A tyrosine stands beside a leucine on a helix of the target, a Cro/Cl family transcriptional regulator. That helix and its flanking loops offer an antibody a mix of nonpolar, polar and charged groups.

The target sequence is: MKKDRAIELLGGTPKKAAEAMGYRAVQTIYLWPDVLPQATADRVMGVVGRMSKPGKRRRRAQPTTQEHGHA

The starting antibody Fv is: VH: QVQLVQSGAEVKKPGSSVKVSCKASGYTFTEYYMSWVRQAPGQGLEWIGGIDPEDGVTNYNAKFQGRVTITVDKSTTTAYMELSSLRSEDTAVYFCARLADLDGKLGMDVWGQGTTVTVSS VL: DIQMTQSPSSLSASVGDRVTITCKASQSISSSLAWYQQKPGKAPKFLIYAASSRASGVPDRFSGSGSGTDFTLTISSLQPEDFATYFCQQLYSSTLTFGQGTKLEIK

The predicted pose of the binder on its target:
């Protein structure tokens, strides 16, 4: 994962990326290598997943499907 | 006032290790990346590496990778730099310096007083 | 690693002179450049960040300029207390590097 892509996923700026990752020092983002180590990339993907809350509805709601009996 | 106060001068033999401390005060320790820089006698400045004080993530200059360890103790707001397998060319003044974010640009805005490390037989 | 090359390595000048020190990066660093002043036996003092912005408490006679690869520190009217060695530093890449320094001697 490239550093620039990670920053984009985490809010688009180093400051927002630091906030998302839980870093108090934004300098940590600035000093990321161009290609992130695998452990850091995995942590980024975990954080990105938590930024999108489970069950968040698209702008239009889906109808319920309790009526489909497929036992 | 923001202040970085370093441990005292060290005289070491080749092959040994040195650990320099840097006590921070006057600011929130975990909000600033801490760097280490050295200066051999009559020479320029050389960045060694640094650490995020919150979670301990480090960056090292490849020249020192494998010989340097940078750590922090958040409870005492103190950073440490340990350099192992010392040689005479490691004789230098070692500085800690915090790294500030100034409008999205970086700078080492506060420096410790320096710690002289002399490596001789 | 990004190499930073300063010119000149040393110079002598008189009080009141305009002094210019240059710094060249081996690749573009945008404006991610700082300048420091170091007096003998002392830690470096933060002068300029972002190529052209003065740090707090730095006199107006110090100014910085440049972007990309070519940068300049100017002292518009040299004072006796400006005798020092000046370093540039790039803070663009993950390995931070300094120029070799410029020693300024007051005649």
């Amino acid at each position: 994962m490239k550093k620039d892509r990670a920053i984009e996923l985490l809010g688009g700026t180093p400051k927002k990326a630091a906030e998302a990752m839980g870093y108090r020092a934004v300098q940590t983002i600035y000093l990321w290598p161009d290609v992130l180590p695998q452990a850091t990339a995995d942590r980024v993907m975990g954080v990105v997943g938590r930024m999108s809350k489970p069950g968040k509805r698209r702008r239009r709601a889906q109808p319920t499907t309790q009526e489909h009996g497929h036992a | 006032q923001v202040q970085l106060v370093q441990s005292g001068a060290e005289v070491k033999k080749p092959g040994s290790s040195v650990k320099v401390s840097c006590k921070a005060s006057g600011y929130t320790f975990t909000e600033y990346y801490m760097s280490w820089v050295r200066q051999a006698p009559g020479q320029g400045l050389e960045w060694i590496g640094g650490i995020d004080p919150e979670d301990g993530v480090t960056n090292y200059n490849a020249k020192f990778q494998g010989r340097v360890t940078i750590t922090v103790d958040k409870s005492t707001t103190t950073a440490y730099m340990e350099l192992s397998s010392l040689r005479s060319e490691d004789t230098a003044v070692y500085f800690c310096a915090r790294l500030a974010d100034l409008d999205g640009k970086l700078g080492m805005d506060v420096w410790g007083q320096g710690t002289t490390v002399t490596v001789s037989s | 690693d990004i190499q930073m090359t300063q010119s000149p390595s040393s110079l002598s000048a008189s009080v009141g002179d305009r002094v210019t020190i240059t710094c060249k990066a081996s690749q573009s660093i945008s404006s991610s450049l700082a300048w420091y002043q170091q007096k003998p036996g002392k830690a470096p003092k933060f002068l300029i960040y972002a190529a052209s912005s003065r740090a707090s408490g730095v006199p107006d006679r110090f100014s910085g300029s440049g972007s990309g690869t070519d940068f300049t520190l100017t002292i518009s009217s040299l004072q006796p207390e400006d005798f020092a060695t000046y370093f540039c530093q790039q803070l663009y890449s993950s390995t931070l590097t300094f120029g070799q320094g410029t020693k300024l001697e007051i005649k």

Antibody residues carry H: for the heavy chain or L: for the light chain, target residues have no prefix, and numbering is sequential along each chain. Each mutant is made from and compared with the template, the best design so far. All structures and binding effects here are computed, and only experiments could confirm them.

What happens when H:Y32L trades an aromatic ring in CDR-H1 for leucine and L:S94V makes CDR-L3 less polar? The pair is predicted to diminish binding. Neither the starting design nor this mutant can be placed reliably on the target, so contacts cannot say why.

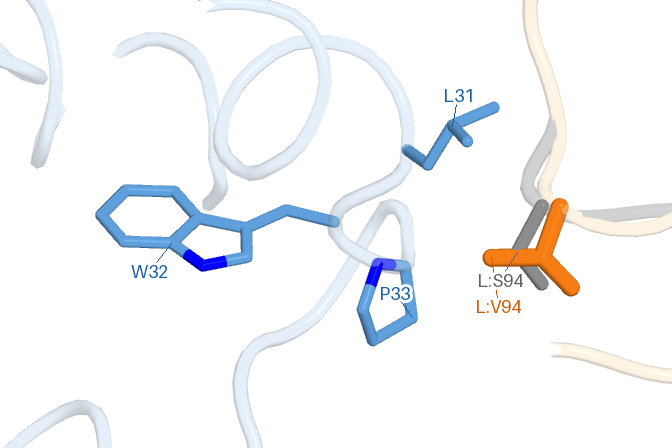
L:S94V is shown with the old binder laid onto the new pose, the old side chain gray, the new one orange, and target Leu31, Trp32 and Pro33 blue. Only one of the repeated predictions is pictured each time, with dashes for its possible hydrogen bonds; the text counts only contacts that most of the models share.

How does a larger ring in CDR-H1, H:Y33W, fare? Predicted binding stays about the same. Tryptophan offers more aromatic surface, but the binding mode remains uncertain and the template keeps its tyrosine.

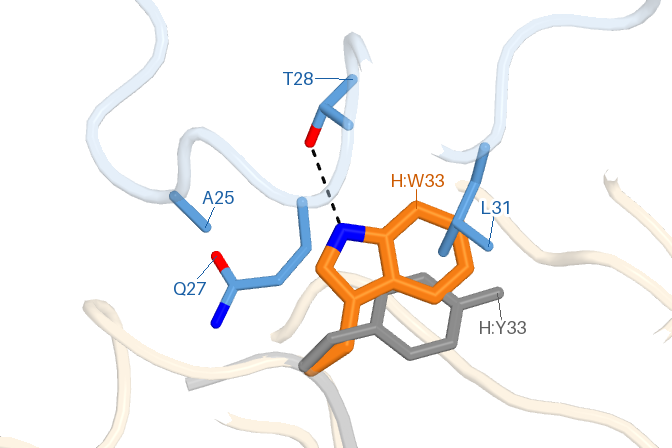
An overlay shows H:Y33W near target Ala25, Gln27, Thr28 and Leu31.

What about L:S93F, which replaces a small polar side chain in CDR-L3 with a bulky nonpolar one? It is predicted to diminish binding, with no dependable structure to explain the loss.

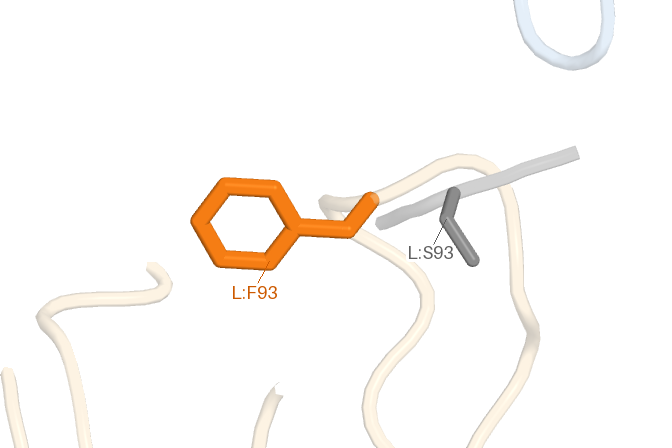
L:S93F appears with no target residue close enough to draw.

What follows when H:D52S removes a charge from CDR-H2 and L:S94I adds hydrophobic bulk to CDR-L3? The two are predicted to diminish binding. The interface is unresolved, and either substitution could be responsible.

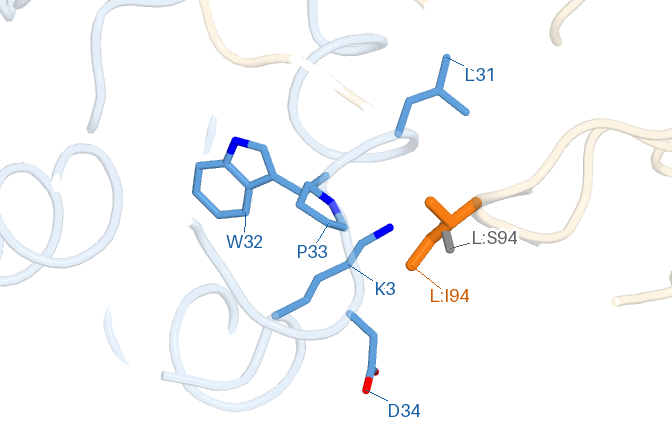
L:S94I is overlaid near target Leu31, Trp32 and Pro33.

How does the antibody respond to greater polarity, with H:T30E in CDR-H1 and H:L99S in CDR-H3? Together they are predicted to diminish binding. Losing the leucine's nonpolar surface may matter, though this mutant gives no trustworthy contacts to check.

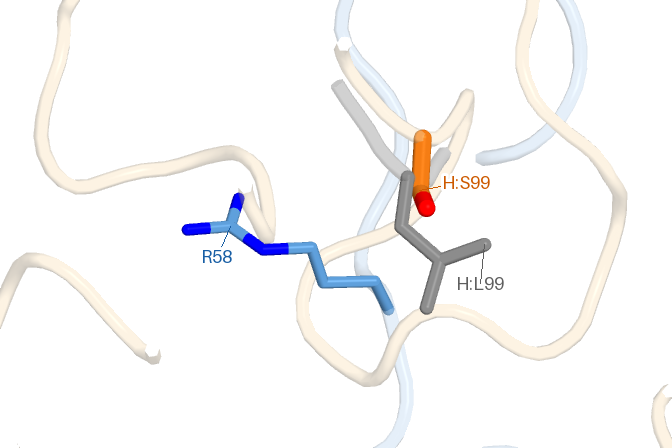
Superimposed binders show H:L99S with target Arg58.

Does CDR-H2 take to an aromatic ring in place of an acid, as in H:D52Y? The substitution is predicted to diminish binding. Since it comes alone, we can infer that the short, charged aspartate suits this position better than bulky tyrosine, even without a credible picture of the complex.

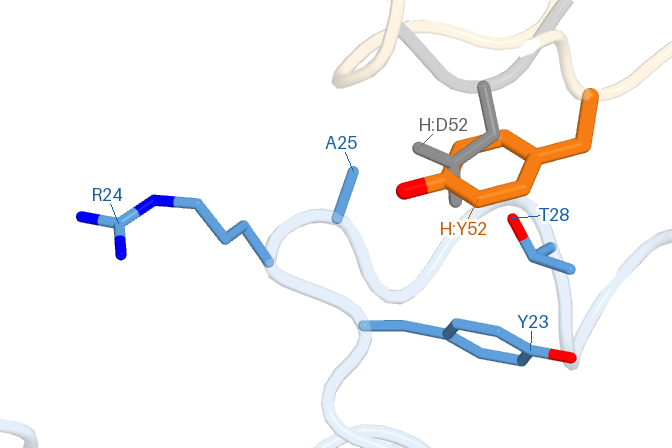
H:D52Y is drawn with target Tyr23, Arg24, Ala25 and Thr28.

What if CDR-H3 gains an acid through H:L99D and loses a base through H:K105G? This combination is also predicted to diminish binding. Its placement is uncertain, and although both mutants lacking H:Leu99 fall behind, each carries a second substitution that could share the blame.

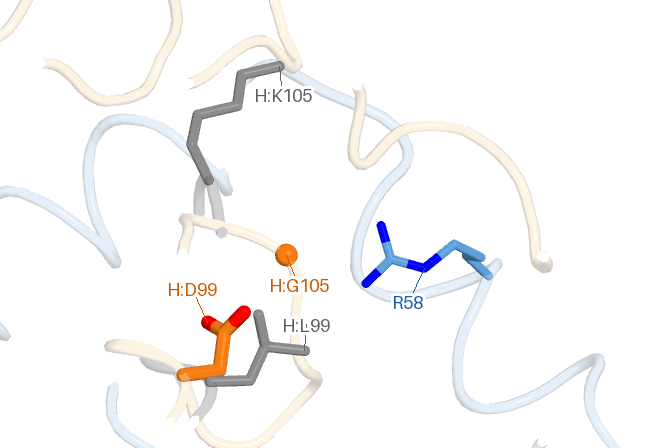
H:L99D and H:K105G appear in an overlay with target Arg58.

What comes of H:Y33S, which keeps a hydroxyl in CDR-H1 but removes the ring? Shrinking this side chain is predicted to diminish binding. There is no reliable interface to inspect, but tryptophan is tolerated here and serine is not, which suggests that a large aromatic surface is useful.

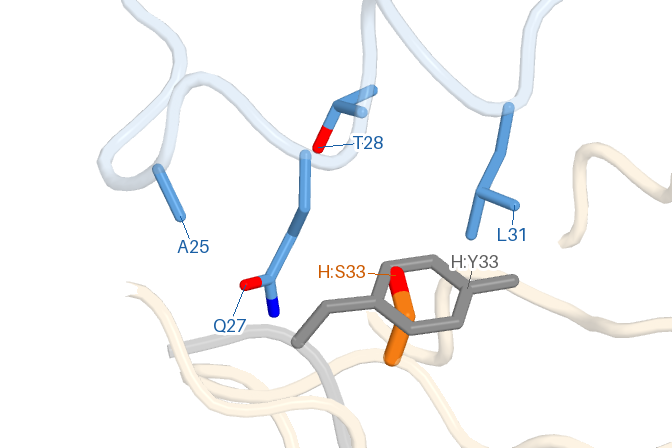
H:Y33S is shown with target Ala25, Gln27, Thr28 and Leu31.

And the converse next door, where H:Y32F keeps the ring and removes the hydroxyl? It leaves predicted binding essentially unchanged. The hydroxyl seems dispensable, although the antibody's position is still in doubt. No substitution has been kept, so the starting design remains the template.

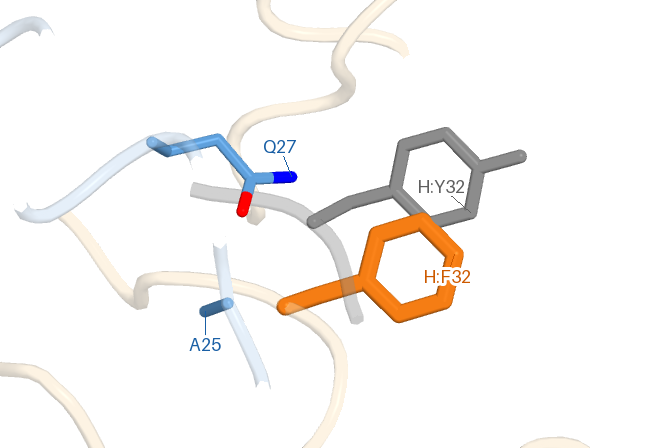
H:Y32F is seen near target Ala25 and Gln27.

What does H:D101E do by lengthening an acidic side chain in CDR-H3 by one methylene group? It is predicted to boost binding greatly, and this mutant becomes the template. Where the aspartate version has no settled position, the antibody now docks in a defined way, with H:Glu101 resting against Val26 and Tyr30 on the target helix. The extra carbon plausibly lets the side chain lie along these residues while holding its charged tip clear of their nonpolar surfaces. Two residues with the same charge can behave very differently when their reach differs.

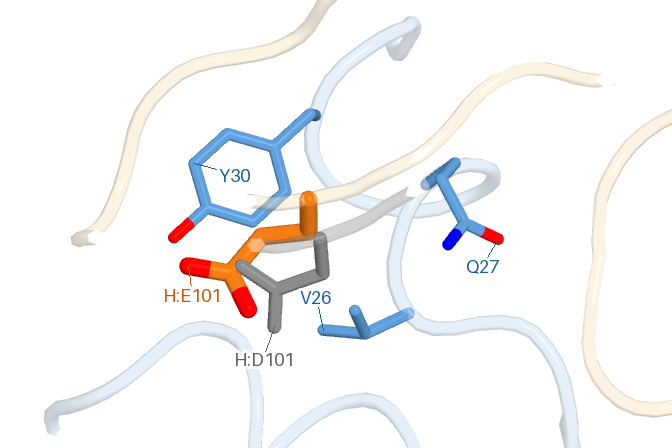
H:D101E is shown with target Val26, Gln27 and Tyr30.

How does H:T30L, a longer and nonpolar side chain in CDR-H1, affect the complex? The model predicts a boost in binding, and the leucine is carried forward. H:Thr30 only grazes Arg24 and Ala25 in a target loop, whereas H:Leu30 settles against Arg24. Arginine has a hydrocarbon stem beneath its charged head, which probably explains how it can partner a leucine.

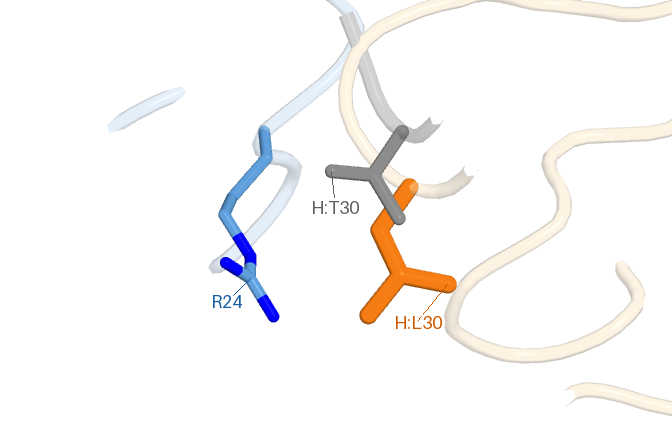
H:T30L is drawn beside target Arg24.

What is the effect of H:L106Y, which puts an aromatic ring into CDR-H3? It is predicted to diminish binding sharply, so the leucine stays. In the template, H:Leu106 nestles among Gln27, Tyr30 and Leu31 on one face of the helix. With tyrosine there, the antibody can no longer be positioned with confidence. A likely reading is that this space cannot accommodate a long, rigid ring with a polar tip.

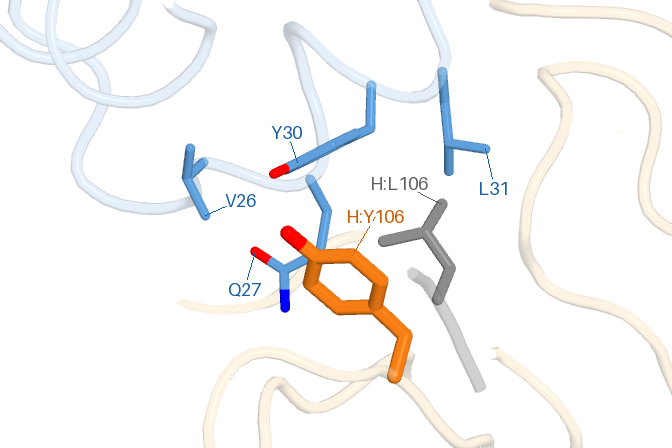
H:L106Y appears with target Val26, Gln27, Tyr30 and Leu31.

What results when H:E31D shortens an acid in CDR-H1 and H:V57I enlarges a nonpolar residue in CDR-H2? Predicted binding holds roughly level, and the template is unchanged. H:Glu31 only brushes Arg24, Ala25 and Gln27, while H:Asp31 forms a salt bridge with Arg24. H:Ile57 leans on Tyr23, which the valine scarcely reaches, and H:Glu54 and H:Asp55 both gain salt bridges with Arg60. However, H:Tyr33 loses its packing against Thr28, as does H:Leu106 against Leu31. The gains may be offset by these losses on the helix, a reminder that added salt bridges need not improve a design.

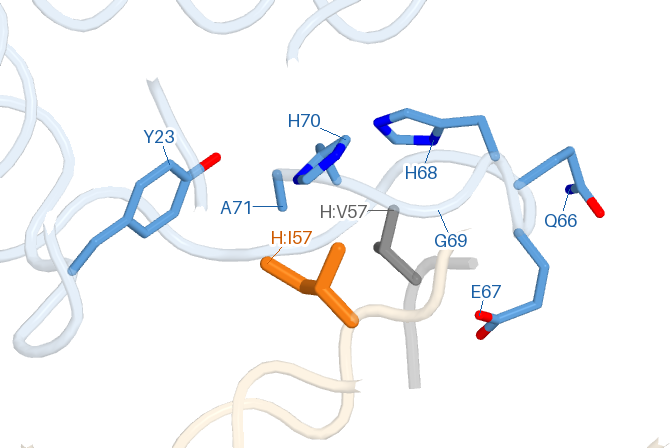
H:V57I is shown with target Tyr23 and the stretch from Gln66 to Ala71.

How does CDR-H3 respond when H:G104P exchanges glycine for proline? The change is predicted to diminish binding severely and is not kept. The contacts alone do not explain so large a drop. H:Gly104 hardly meets Tyr30, whereas the proline mutant makes a backbone hydrogen bond to it. H:Trp47 also gains contact with Leu31, and H:Asn59 bonds to the Leu31 backbone and touches Pro33. Against that, H:Tyr33 loses its backbone hydrogen bond to Gln27, H:Glu101 comes off Tyr30, and H:Leu106 comes off Gln27. Proline restricts the backbone far more than glycine does, so it may strain the loop and disturb its fit to the helix.

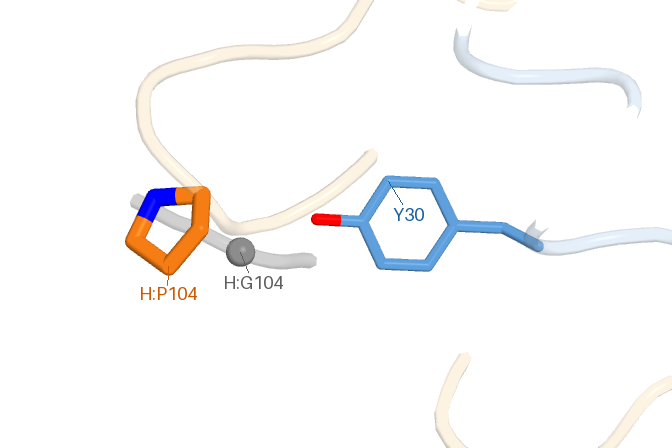
H:G104P is drawn with target Tyr30.

What happens in CDR-H2 when H:D55Q replaces an acid with a longer, neutral amide and is paired with H:V57I? Together they are predicted to boost binding substantially, and both enter the template. H:Gln55 keeps the aspartate's contact with Tyr23 and adds a hydrogen bond to the backbone of Gly22. An amide can donate such a bond to a carbonyl, which a charged aspartate cannot. H:Ile57 spans Tyr23 and Thr28, where valine merely skims Tyr23. Elsewhere, H:Glu31 comes to lie against Arg24 and H:Asn59 bonds to the Leu31 backbone, while H:Leu30 gives up its packing against Arg24 and H:Tyr33 its packing against Thr28. Since H:V57I brings no net gain alongside H:E31D, the glutamine or the combination may be responsible, but neither substitution is tested alone.

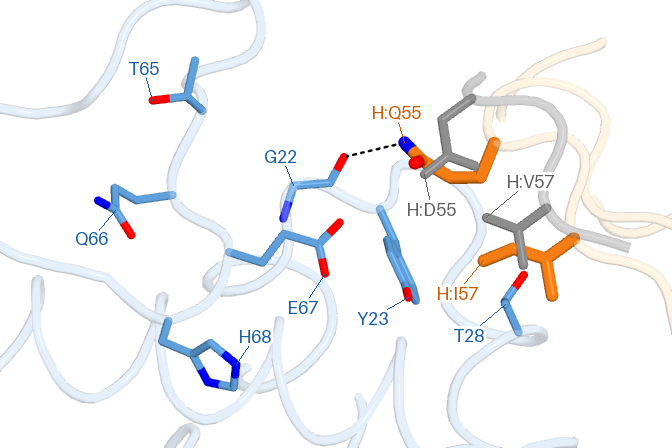
H:D55Q and H:V57I appear with target Gly22, Tyr23, Thr28 and the stretch from Thr65 to His68.

What about H:Y33R, which brings a positive charge to CDR-H1, together with H:A100S, which adds a hydroxyl to CDR-H3? This pair is predicted to diminish binding, and the template stands. H:Arg33 preserves the tyrosine's backbone hydrogen bond to Gln27 and its contacts with Gln27 and Leu31, and it adds packing and a hydrogen bond with Thr28. H:Ser100, like the alanine, is only marginally in touch with Gln27. Nearby, H:Glu31 gains a backbone hydrogen bond to Gln27, but H:Leu99 loses its own, H:Asp52 stops packing against Thr28, and H:Asn59 releases the Leu31 backbone. The arginine may win its contacts at its neighbors' expense, though the serine cannot be ruled out.

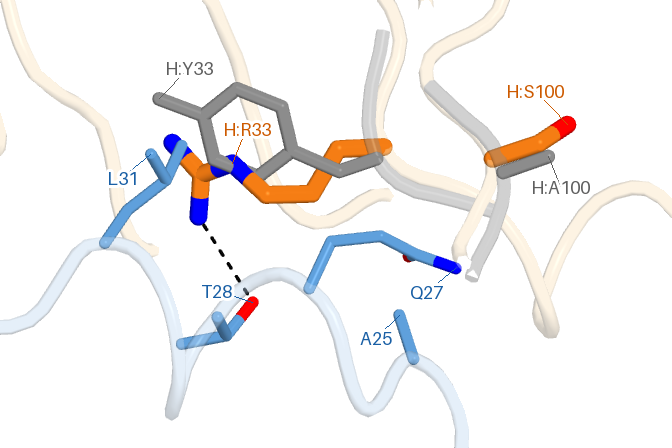
H:Y33R and H:A100S are shown with target Ala25, Gln27, Thr28 and Leu31.

What does L:L96Y do by swapping a leucine in CDR-L3 for tyrosine? It is predicted to diminish binding markedly, so the leucine is retained. Both side chains sit against target Leu31, and the contacts offer no clear explanation. The larger, more polar tyrosine may simply fit poorly where the two antibody chains meet this nonpolar residue.

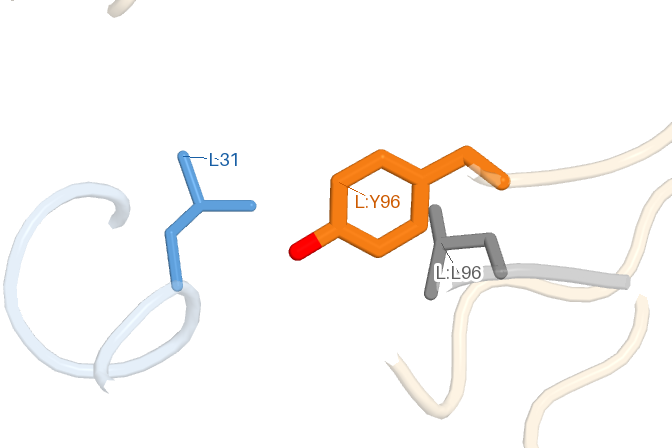
L:L96Y is drawn beside target Leu31.

How does an unbranched nonpolar side chain fare in CDR-H3, with H:L106M? Binding is predicted to remain much as it is, and the template keeps its leucine. H:Met106 touches the same Gln27, Tyr30 and Leu31 as H:Leu106. Taken with the tyrosine mutant, this suggests that the position accepts a pliable, medium-sized hydrophobic residue more readily than a bulky ring.

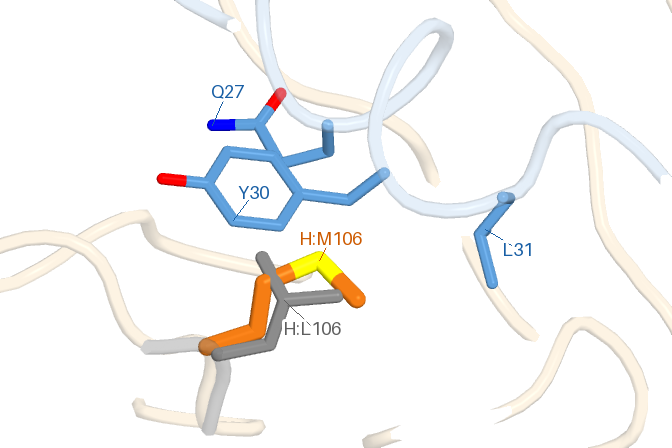
H:L106M appears with target Gln27, Tyr30 and Leu31.

The best design of the series carries H:T30L, H:D55Q, H:V57I and H:D101E. It is predicted to bind far better than the start, and its interface is modelled with confidence.

Its sequence is: VH: QVQLVQSGAEVKKPGSSVKVSCKASGYTFLEYYMSWVRQAPGQGLEWIGGIDPEQGITNYNAKFQGRVTITVDKSTTTAYMELSSLRSEDTAVYFCARLAELDGKLGMDVWGQGTTVTVSS VL: DIQMTQSPSSLSASVGDRVTITCKASQSISSSLAWYQQKPGKAPKFLIYAASSRASGVPDRFSGSGSGTDFTLTISSLQPEDFATYFCQQLYSSTLTFGQGTKLEIK

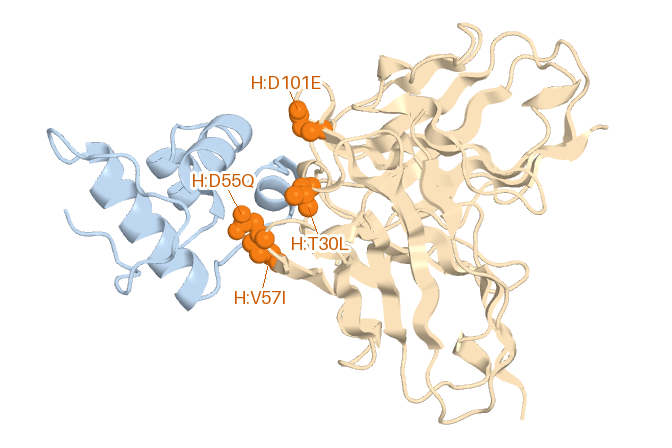
The whole final complex is shown with the target pale blue, the antibody pale orange, and the side chains that differ from the start as orange spheres.

What, then, does this target want from a binder? The predictions favor a close, largely nonpolar fit around Gln27, Tyr30 and Leu31 on its helix. The aromatic H:Tyr33 and the aliphatic H:Leu99, H:Leu106 and L:Leu96 surround Leu31, with methionine an acceptable alternative to H:Leu106. Backbone hydrogen bonds from H:Tyr33 and H:Leu99 to Gln27, and from H:Gly104 to Tyr30, secure this core, while H:Asp52 bonds to Thr28 and H:Asn59 to the Leu31 backbone. The clearest single preference is for the longer acid H:Glu101, which lies across Val26 and Tyr30 and forms a salt bridge with Lys15.

Along the neighboring target loop, the predictions favor the neutral amide H:Gln55 together with the nonpolar H:Ile57, which between them engage Gly22, Tyr23 and the helix's Thr28. Arg24 is met by a salt bridge from H:Glu31 and a hydrogen bond to its backbone from H:Glu54. H:Leu30 is preferred to threonine when introduced, although its packing against Arg24 does not persist in the final model.

The predictions weigh most heavily against tyrosine in place of H:Leu106 or L:Leu96 and proline in place of H:Gly104. They also disfavor shrinking H:Tyr33 to serine, or replacing H:Asp52 with tyrosine or L:Ser93 with phenylalanine. Overall, they favor modest gains in side-chain reach that preserve the fit around the helix.